Side-chain swaps in a minibinder for a bacterial response regulator

The target is a bacterial response regulator: MSRILVIDDDIQIQELLREVLETAGHEVTTTGDARRGLALFREAPFSLVITDILMPSKEGLETIQELRREAPDVKIVAISAGFHWAGFDVLELAKRVGATSILQKPFDIPTLLRTVEDVLRA

The starting minibinder is: QSLKEYLREARKPYNKYKNGEEELPFVFYNEELEAQYSSPAGLEKLLKKQKGFLKSLKSVLDDTLGPEEEEENQ

Computed backbone of the complex, before any changes:
Amino acid sequence: MSRILVIDDDIQIQELLREVLETAGHEVTTTGDARRGLALFREAPFSLVITDILMPSKEGLETIQELRREAPDVKIVAISAGFHWAGFDVLELAKRVGATSILQKPFDIPTLLRTVEDVLRA
Amino acid sequence: QSLKEYLREARKPYNKYKNGEEELPFVFYNEELEAQYSSPAGLEKLLKKQKGFLKSLKSVLDDTLGPEEEEENQ
Repeated sequence: MSRILVIDDDIQIQELLREVLETAGHEVTTTGDARRGLALFREAPFSLVITDILMPSKEGLETIQELRREAPDVKIVAISAGFHWAGFDVLELAKRVGATSILQKPFDIPTLLRTVEDVLRA
Repeated sequence: QSLKEYLREARKPYNKYKNGEEELPFVFYNEELEAQYSSPAGLEKLLKKQKGFLKSLKSVLDDTLGPEEEEENQ
């Protein structure tokens, strides 16, 4: 059982992730704001952070970099719809910056659970 | 190879974007995603996401690569 932090400004995604992951036996905290997410992480560290990388209020790549710098062992799953910029895959950039794994939207529940369990066992 | 090398390649198009030389918009994985942004409101949302992404990329480039000219010791 792990403590999981979810950072995503989409309320429907927050609710989905909480319901699915709590049913799987994890303790879940959600926020729609990356700055709030970092503050929560600093107050009580989490085993896994799931974060959207394209949020209007804060920078997802910077958040991943800060998390990795502060907690080298934390597991990070980056989520996003699929875009390229200047030939760069945005999810691949997230991995290069420090994400442990990626999850492309849209995703189904089995894929979410497999991704989380694989990352936590790694 | 290394994160620094990877980000140096990304800094090149970033500088062209910053200098106004190229627009460099998001390119979608598929047509269904593109259709979600085809309305005027959708385009505005896409441009905001692009601006936020590029701001985040700038922060990561600056933090990892630093200011110019880390001279080699040789």

All structures and outcomes here are computed predictions, and none has been confirmed by experiment.

How does the starting binder fare with V27P, L33F, L54I and D63Q? Its Val27 forms a backbone hydrogen bond with target His84, while Leu33 touches target Ala81 and Gly82, Leu54 target Trp85, and Asp63 target Gln65.

Result: The variant is predicted to bind worse. Gln63 hydrogen-bonds to target Glu62 and Arg69, but the bond to His84 disappears, as does one from binder Leu24 to Trp85. Proline has no backbone NH to donate, which may explain the decline.

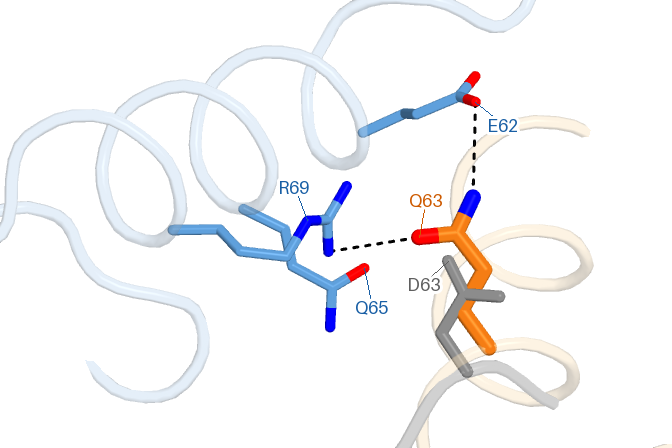
D63Q beside target Glu62, Gln65 and Arg69, with the old side chain gray, the new one orange and target residues blue. Throughout, dashed lines are the polar contacts of just the one model drawn; the text goes by what most predictions agree on, which may be fewer bonds.

What do Q1D, Y37F and K55N do? Binder Gln1 grazes target Arg96, and binder Tyr37 and Lys55 make no lasting contact.

Result: The ranking hardly moves, so the starting design remains the current lead. Only Asn55 reaches the target, brushing its Lys58, so these positions probably contribute little here.

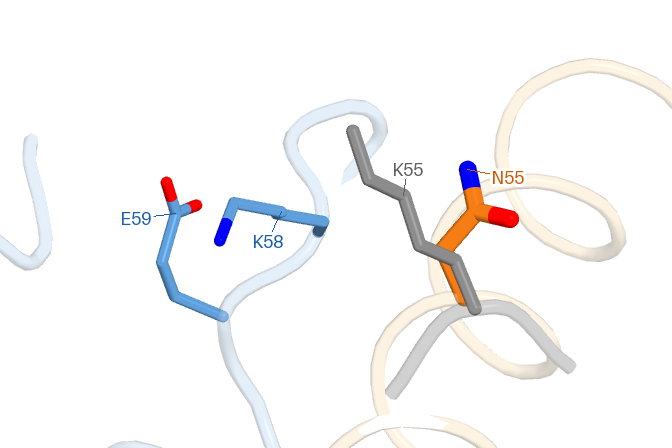
K55N near target Lys58 and Glu59.

What follows from Y6M, K51R and S59K? Binder Tyr6 lies against target Phe88, Leu93 and Arg96, binder Ser59 meets target Glu62, and binder Lys51 has no steady partner.

Result: The swaps are expected to hurt. Met6 keeps the same partners and Lys59 forms salt bridges with target Glu59 and Glu62, so the contacts do not explain the drop.

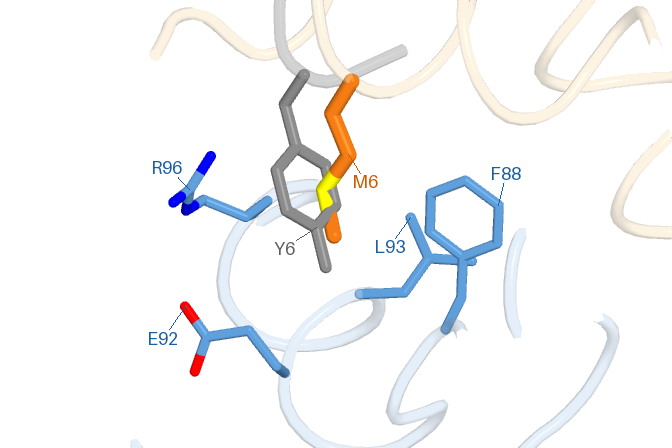
Y6M among target Phe88, Leu93 and Arg96.

How do K49I, L54F and V60T compare with the current lead? Binder Lys49 hydrogen-bonds to the backbone of target Leu54, the binder's own Leu54 touches target Trp85, and its Val60 rests on target Leu61 and Gln65.

Result: This variant ranks lower. Phe54 stays on Trp85, but Ile49 cannot make lysine's hydrogen bond. Thr60 leaves Leu61 and bonds to Gln65, which loses its bond to binder Thr64. Either rearrangement could be costly.

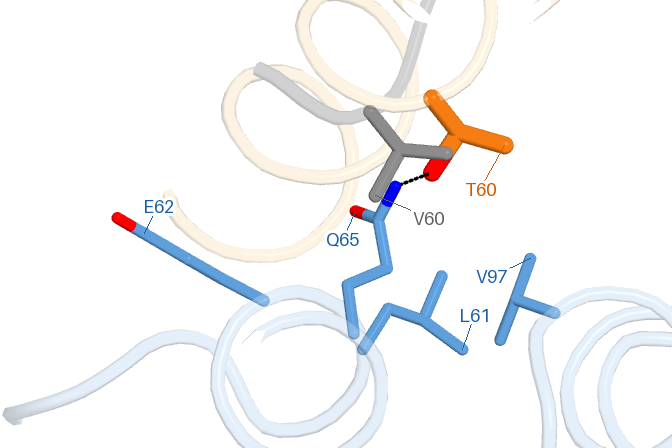
V60T with target Leu61, Gln65 and Val97.

What happens with E9K, Y29F and K49P? Binder Glu9 touches target Phe88, binder Tyr29 hydrogen-bonds to target Gly82 and Asp89, and binder Lys49 bonds to target Leu54.

Result: Predicted binding is far worse, and the binder cannot be placed reliably. Proline may disrupt the third helix, and Phe29 lacks the hydroxyl for bonding to Asp89, but the effects cannot be separated.

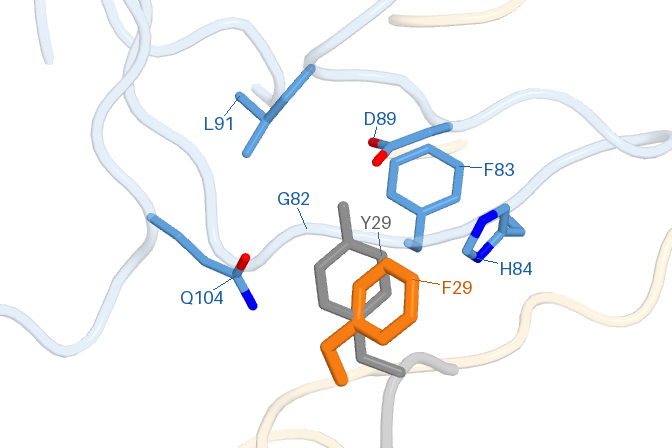
Y29F near target Gly82, His84 and Asp89.

What about Y6E, F26L, F28P and Y29A? Tyr6 sits on target Phe88, Leu93 and Arg96. In the binder's loop, Phe26 touches target Leu54, Phe83 and Trp85, Phe28 shares Phe83, and Tyr29 bonds to target Gly82 and Asp89.

Result: The variant ranks about level and is not kept. Glu6 forms a salt bridge with Arg96, Leu26 and Pro28 still meet Phe83, and Ala29 retains the backbone bond to Gly82. The loop may depend more on its backbone than on its aromatic rings.

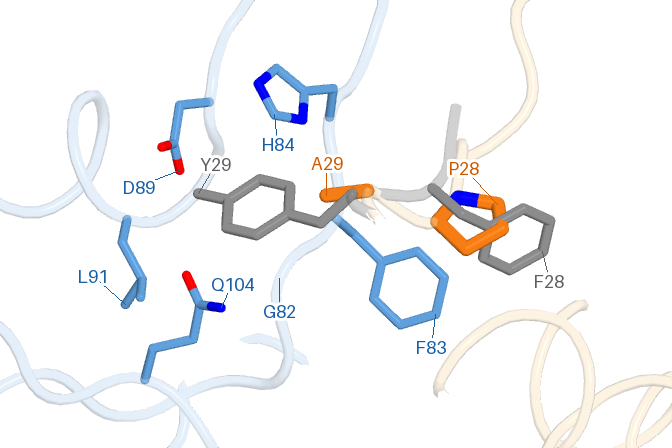
Y29A and F28P beside target Gly82, Phe83 and Asp89.

Where do F28W, Y29I, L54Y and D63N leave the design? Binder Phe28 and Tyr29 sit around target Phe83, while binder Leu54 and Asp63 touch target Trp85 and Gln65, respectively.

Result: Predicted binding is much the same, and the current lead stays. Trp28 reaches target Leu54 and Ala81, Tyr54 hydrogen-bonds to Trp85, and Asn63 to Gln65. Losing the bonds from binder Leu24 to Trp85 and Tyr29 to target Asp89 may offset these gains.

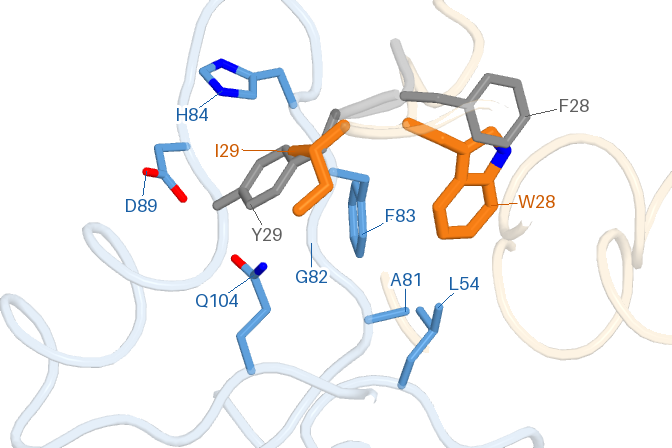
Y29I and F28W with target Leu54, Ala81, Gly82 and Phe83.

How does a variant with Y29V, K51R and S59K rank? Binder Tyr29 spreads over target Gly82, Phe83, His84, Asp89 and Gln104. Binder Lys51 makes no lasting contact, and Ser59 touches target Glu62.

Result: It ranks higher and becomes the current lead. Val29 contacts only Gly82, keeping the backbone bond, and Lys59 lies against Glu62. K51R and S59K ranked lower alongside Y6M, so the accompanying swap matters, although the contacts show no clear reason for the gain.

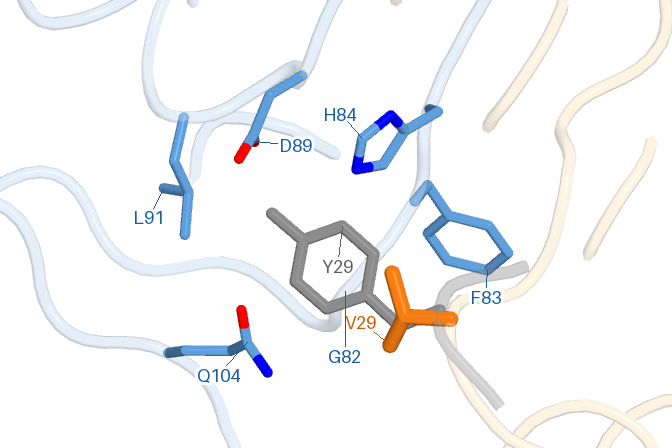
Y29V near target Gly82, Phe83 and Asp89.

What comes of K49Y, G52T and S56F in the third helix? Binder Lys49 bonds to target Leu54, binder Gly52 skims target Met55 through Lys58, and binder Ser56 hydrogen-bonds to the target backbone at Lys58, Leu61 and Glu62.

Result: These swaps are expected to hurt badly. All three new side chains touch the target, with Thr52 and Phe56 on its Glu59, but those hydrogen bonds vanish. Bulk probably fits poorly where the helix approaches the target backbone so closely.

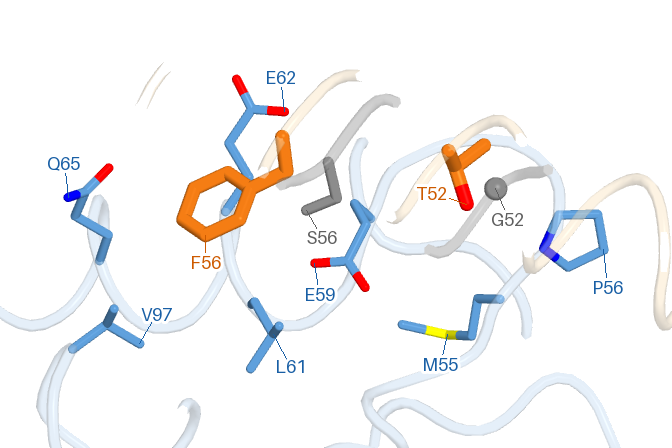
S56F and G52T beside target Glu59, Leu61 and Glu62.

How does the binder respond to F26Y, Y37K and V60L? Its Phe26 touches target Leu54, Phe83 and Trp85, its Tyr37 now meets Phe83 too, and its Val60 rests on target Leu61 and Gln65.

Result: The variant ranks far lower, with no dependable model of the complex. Added polarity near Phe83 or crowding at binder position 60 could be responsible.

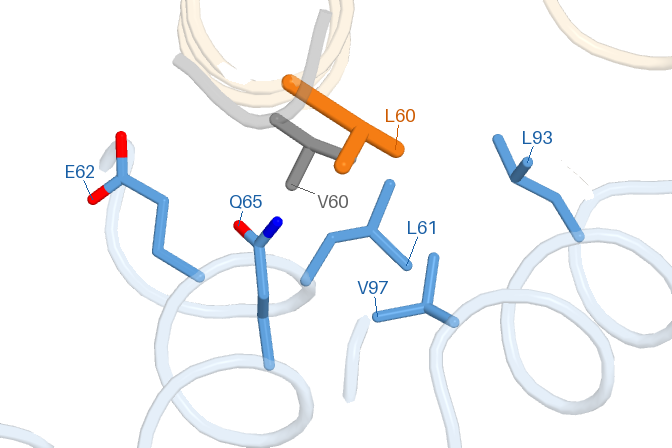
V60L among target Leu61, Gln65 and Val97.

What is the effect of V27T, V29D, L33S and L46M? Binder Val27 and Val29 make backbone bonds to target His84 and Gly82. Binder Leu33 covers target Ala81 through Phe83, and binder Leu46 also touches Phe83.

Result: The variant is predicted to bind worse. Both backbone bonds survive, but Ser33 and Met46 largely lose contact. Asp29 gains hydrogen bonds yet sits near target Asp89, so charge repulsion may compound the lost nonpolar packing.

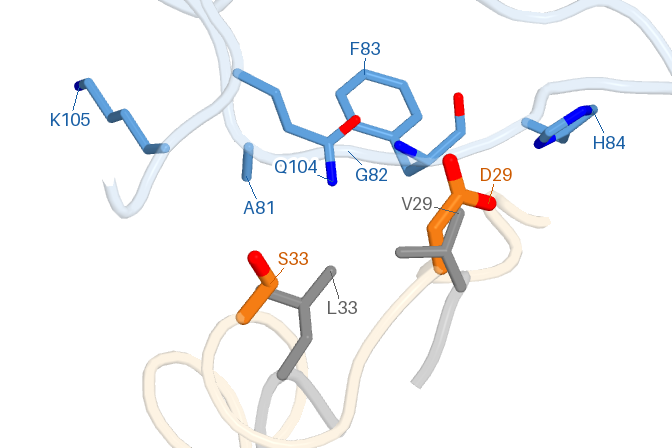
V29D and L33S with target Ala81, Gly82, Phe83 and His84.

How do F28L, Y37N, L54M and K55E fare? Binder Phe28 and Tyr37 touch target Phe83, while binder Leu54 and Lys55 meet target Trp85 and Lys58, respectively.

Result: Together they rank lower. Leu28, Met54 and Glu55 keep those partners, but Asn37 leaves Phe83, and binder Leu24 and Lys49 lose their hydrogen bonds to the target. These scattered losses may add up.

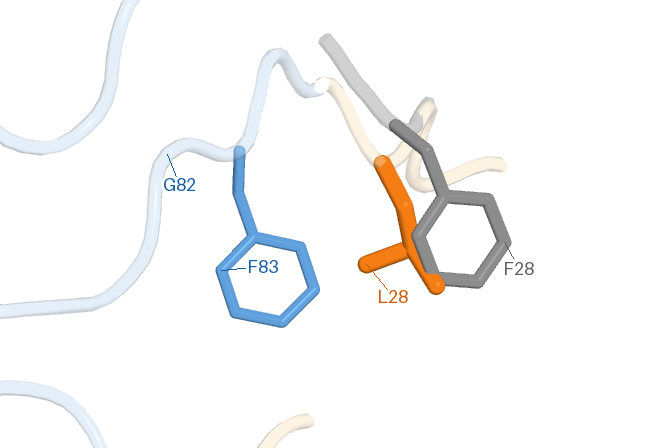
F28L beside target Gly82 and Phe83.

What do A10M, L24Y and K55S bring? Binder Ala10 touches target Phe88, binder Leu24 bonds through its backbone to target Trp85, and binder Lys55 lies against target Lys58.

Result: Little change in binding is expected, and the swaps are set aside. Met10 extends to target Trp85 and Leu93, and Tyr24 to target Ala86. Contacts lost elsewhere, including binder Tyr37 on target Phe83, perhaps cancel the benefit.

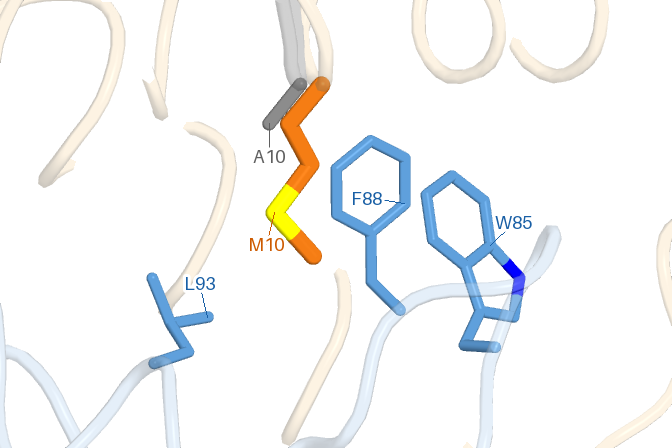
A10M among target Trp85, Phe88 and Leu93.

What if V29Y restores the tyrosine alongside L33S, K49M and D63H? Binder Val29 and Leu33 sit around target Gly82, binder Lys49 bonds to target Leu54, and binder Asp63 grazes target Gln65 and Arg69.

Result: The variant roughly ties with the current lead, which stays. Tyr29 regains its bond to target Asp89, His63 bonds to Arg69, and Met49 touches target Leu54, Pro56 and Phe83. These may compensate for losing Leu33's packing and Lys49's bond.

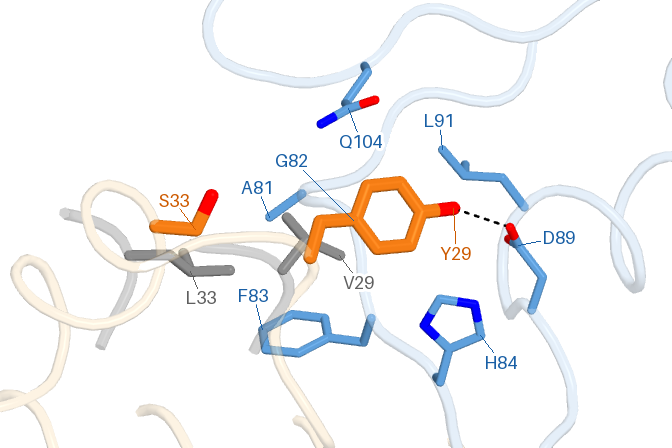
V29Y and L33S near target Ala81, Gly82 and Asp89.

How do Y6M, P13K, F26L and F28P perform? In the binder's first helix, Tyr6 touches target Phe88, Leu93 and Arg96, and Pro13 touches target Trp85 and Ala86. Binder Phe26 and Phe28 both meet target Phe83.

Result: They are expected to help, and all are carried forward. Their partners persist, except that Leu26 does not reach Trp85 as Phe26 did. Lysine may suit the helix better than proline, while Pro28 may stiffen the loop. Only P13K has not been tried before, but the background has changed too, so it cannot take sole credit.

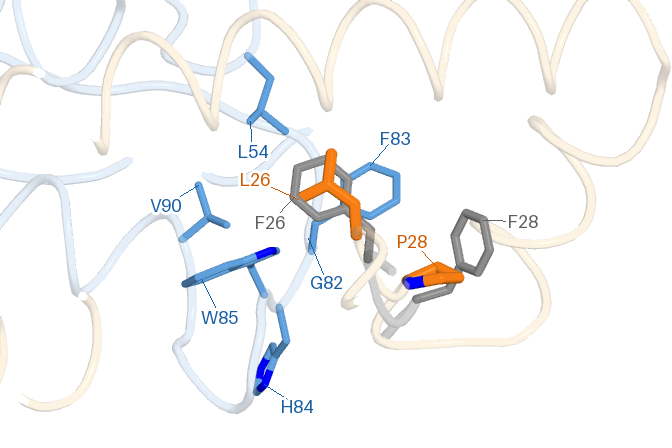
F26L and F28P with target Leu54, Phe83 and Trp85.

What happens on adding L24Y, E34K and D63N? Binder Leu24 lies on target Trp85 and Ala86, binder Glu34 has no steady partner, and binder Asp63 now forms a salt bridge with target Arg69.

Result: The variant is predicted to bind better and becomes the current lead. Tyr24 keeps leucine's contacts, Lys34 stays off the interface, and Asn63 trades the salt bridge for a hydrogen bond to target Gln65. Binder Lys13 also gains a bond to Ala86's backbone. These bonds may contribute, though L24Y and D63N each appeared earlier in variants with no gain.

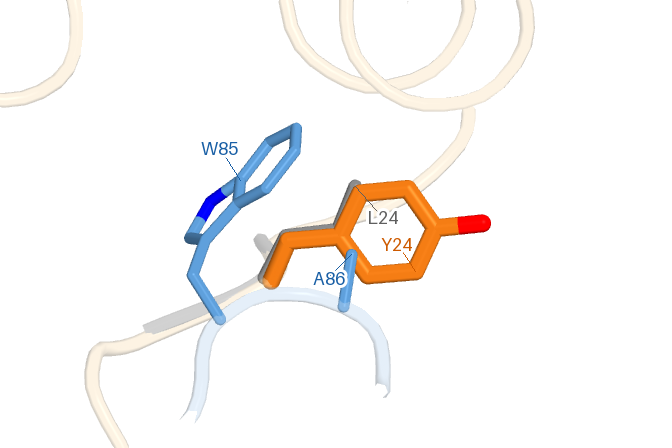
L24Y beside target Trp85 and Ala86.

Where do K48V, K49Y, L57H and V60F rank? Binder Lys48 touches target Pro56, and binder Lys49 bonds to target Leu54. Binder Leu57 and Val60 share target Leu61, the former also meeting target Trp85 and the latter target Gln65 and Val97.

Result: They rank far lower, and no trustworthy bound arrangement emerges. Polar histidine and bulky phenylalanine plausibly disturb a snug nonpolar patch, though losing the lysines could also matter.

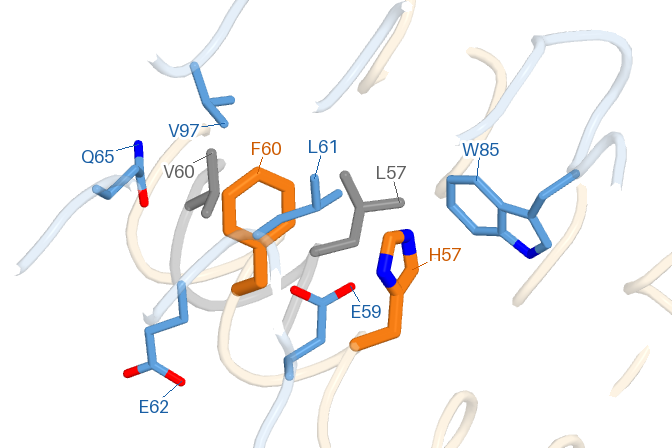
V60F and L57H among target Leu61, Gln65, Trp85 and Val97.

The best design carries Y6M, P13K, L24Y, F26L, F28P, Y29V, E34K, K51R, S59K and D63N. It is predicted to bind far better than the start, with a confidently modelled interface. Its sequence is: QSLKEMLREARKKYNKYKNGEEEYPLVPVNEELKAQYSSPAGLEKLLKKQRGFLKSLKKVLDNTLGPEEEEENQ

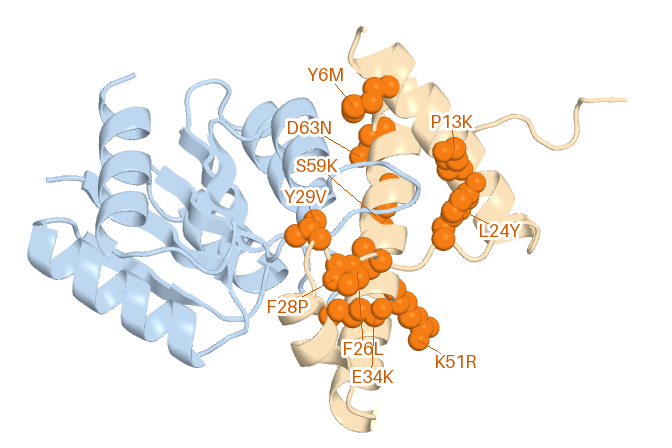
The final complex, with the target pale blue, the binder pale orange and side chains that differ from the start as orange spheres.

The predictions favor nonpolar side chains around the target's aromatic loop. Binder Leu26, Pro28, Leu33, Tyr37 and Leu46 surround target Phe83. Binder Tyr24, Phe53, Leu54, Leu57 and the long side chain of Lys13 cover target Trp85, while binder Met6 and Ala10 meet target Phe88. Binder positions 27 and 29 supply backbone bonds to target His84 and Gly82, and valine suffices at both.

Along the binder's third helix, the predictions favor small residues at 52 and 56, with Ser56 bonding to the target backbone, and nonpolar Phe53, Leu57 and Val60 against target Leu61. Polar groups complete the site: binder Lys49 bonds to target Leu54, binder Lys59 pairs with target Glu62, and binder Asn63 and Thr64 bond to target Gln65.

Because the swaps come in groups, the cautions are inferences. The predictions favor avoiding proline at binder positions 27 and 49, negative charge at 29, nonaromatic polar residues at 37, and extra bulk at 52, 56 and 60.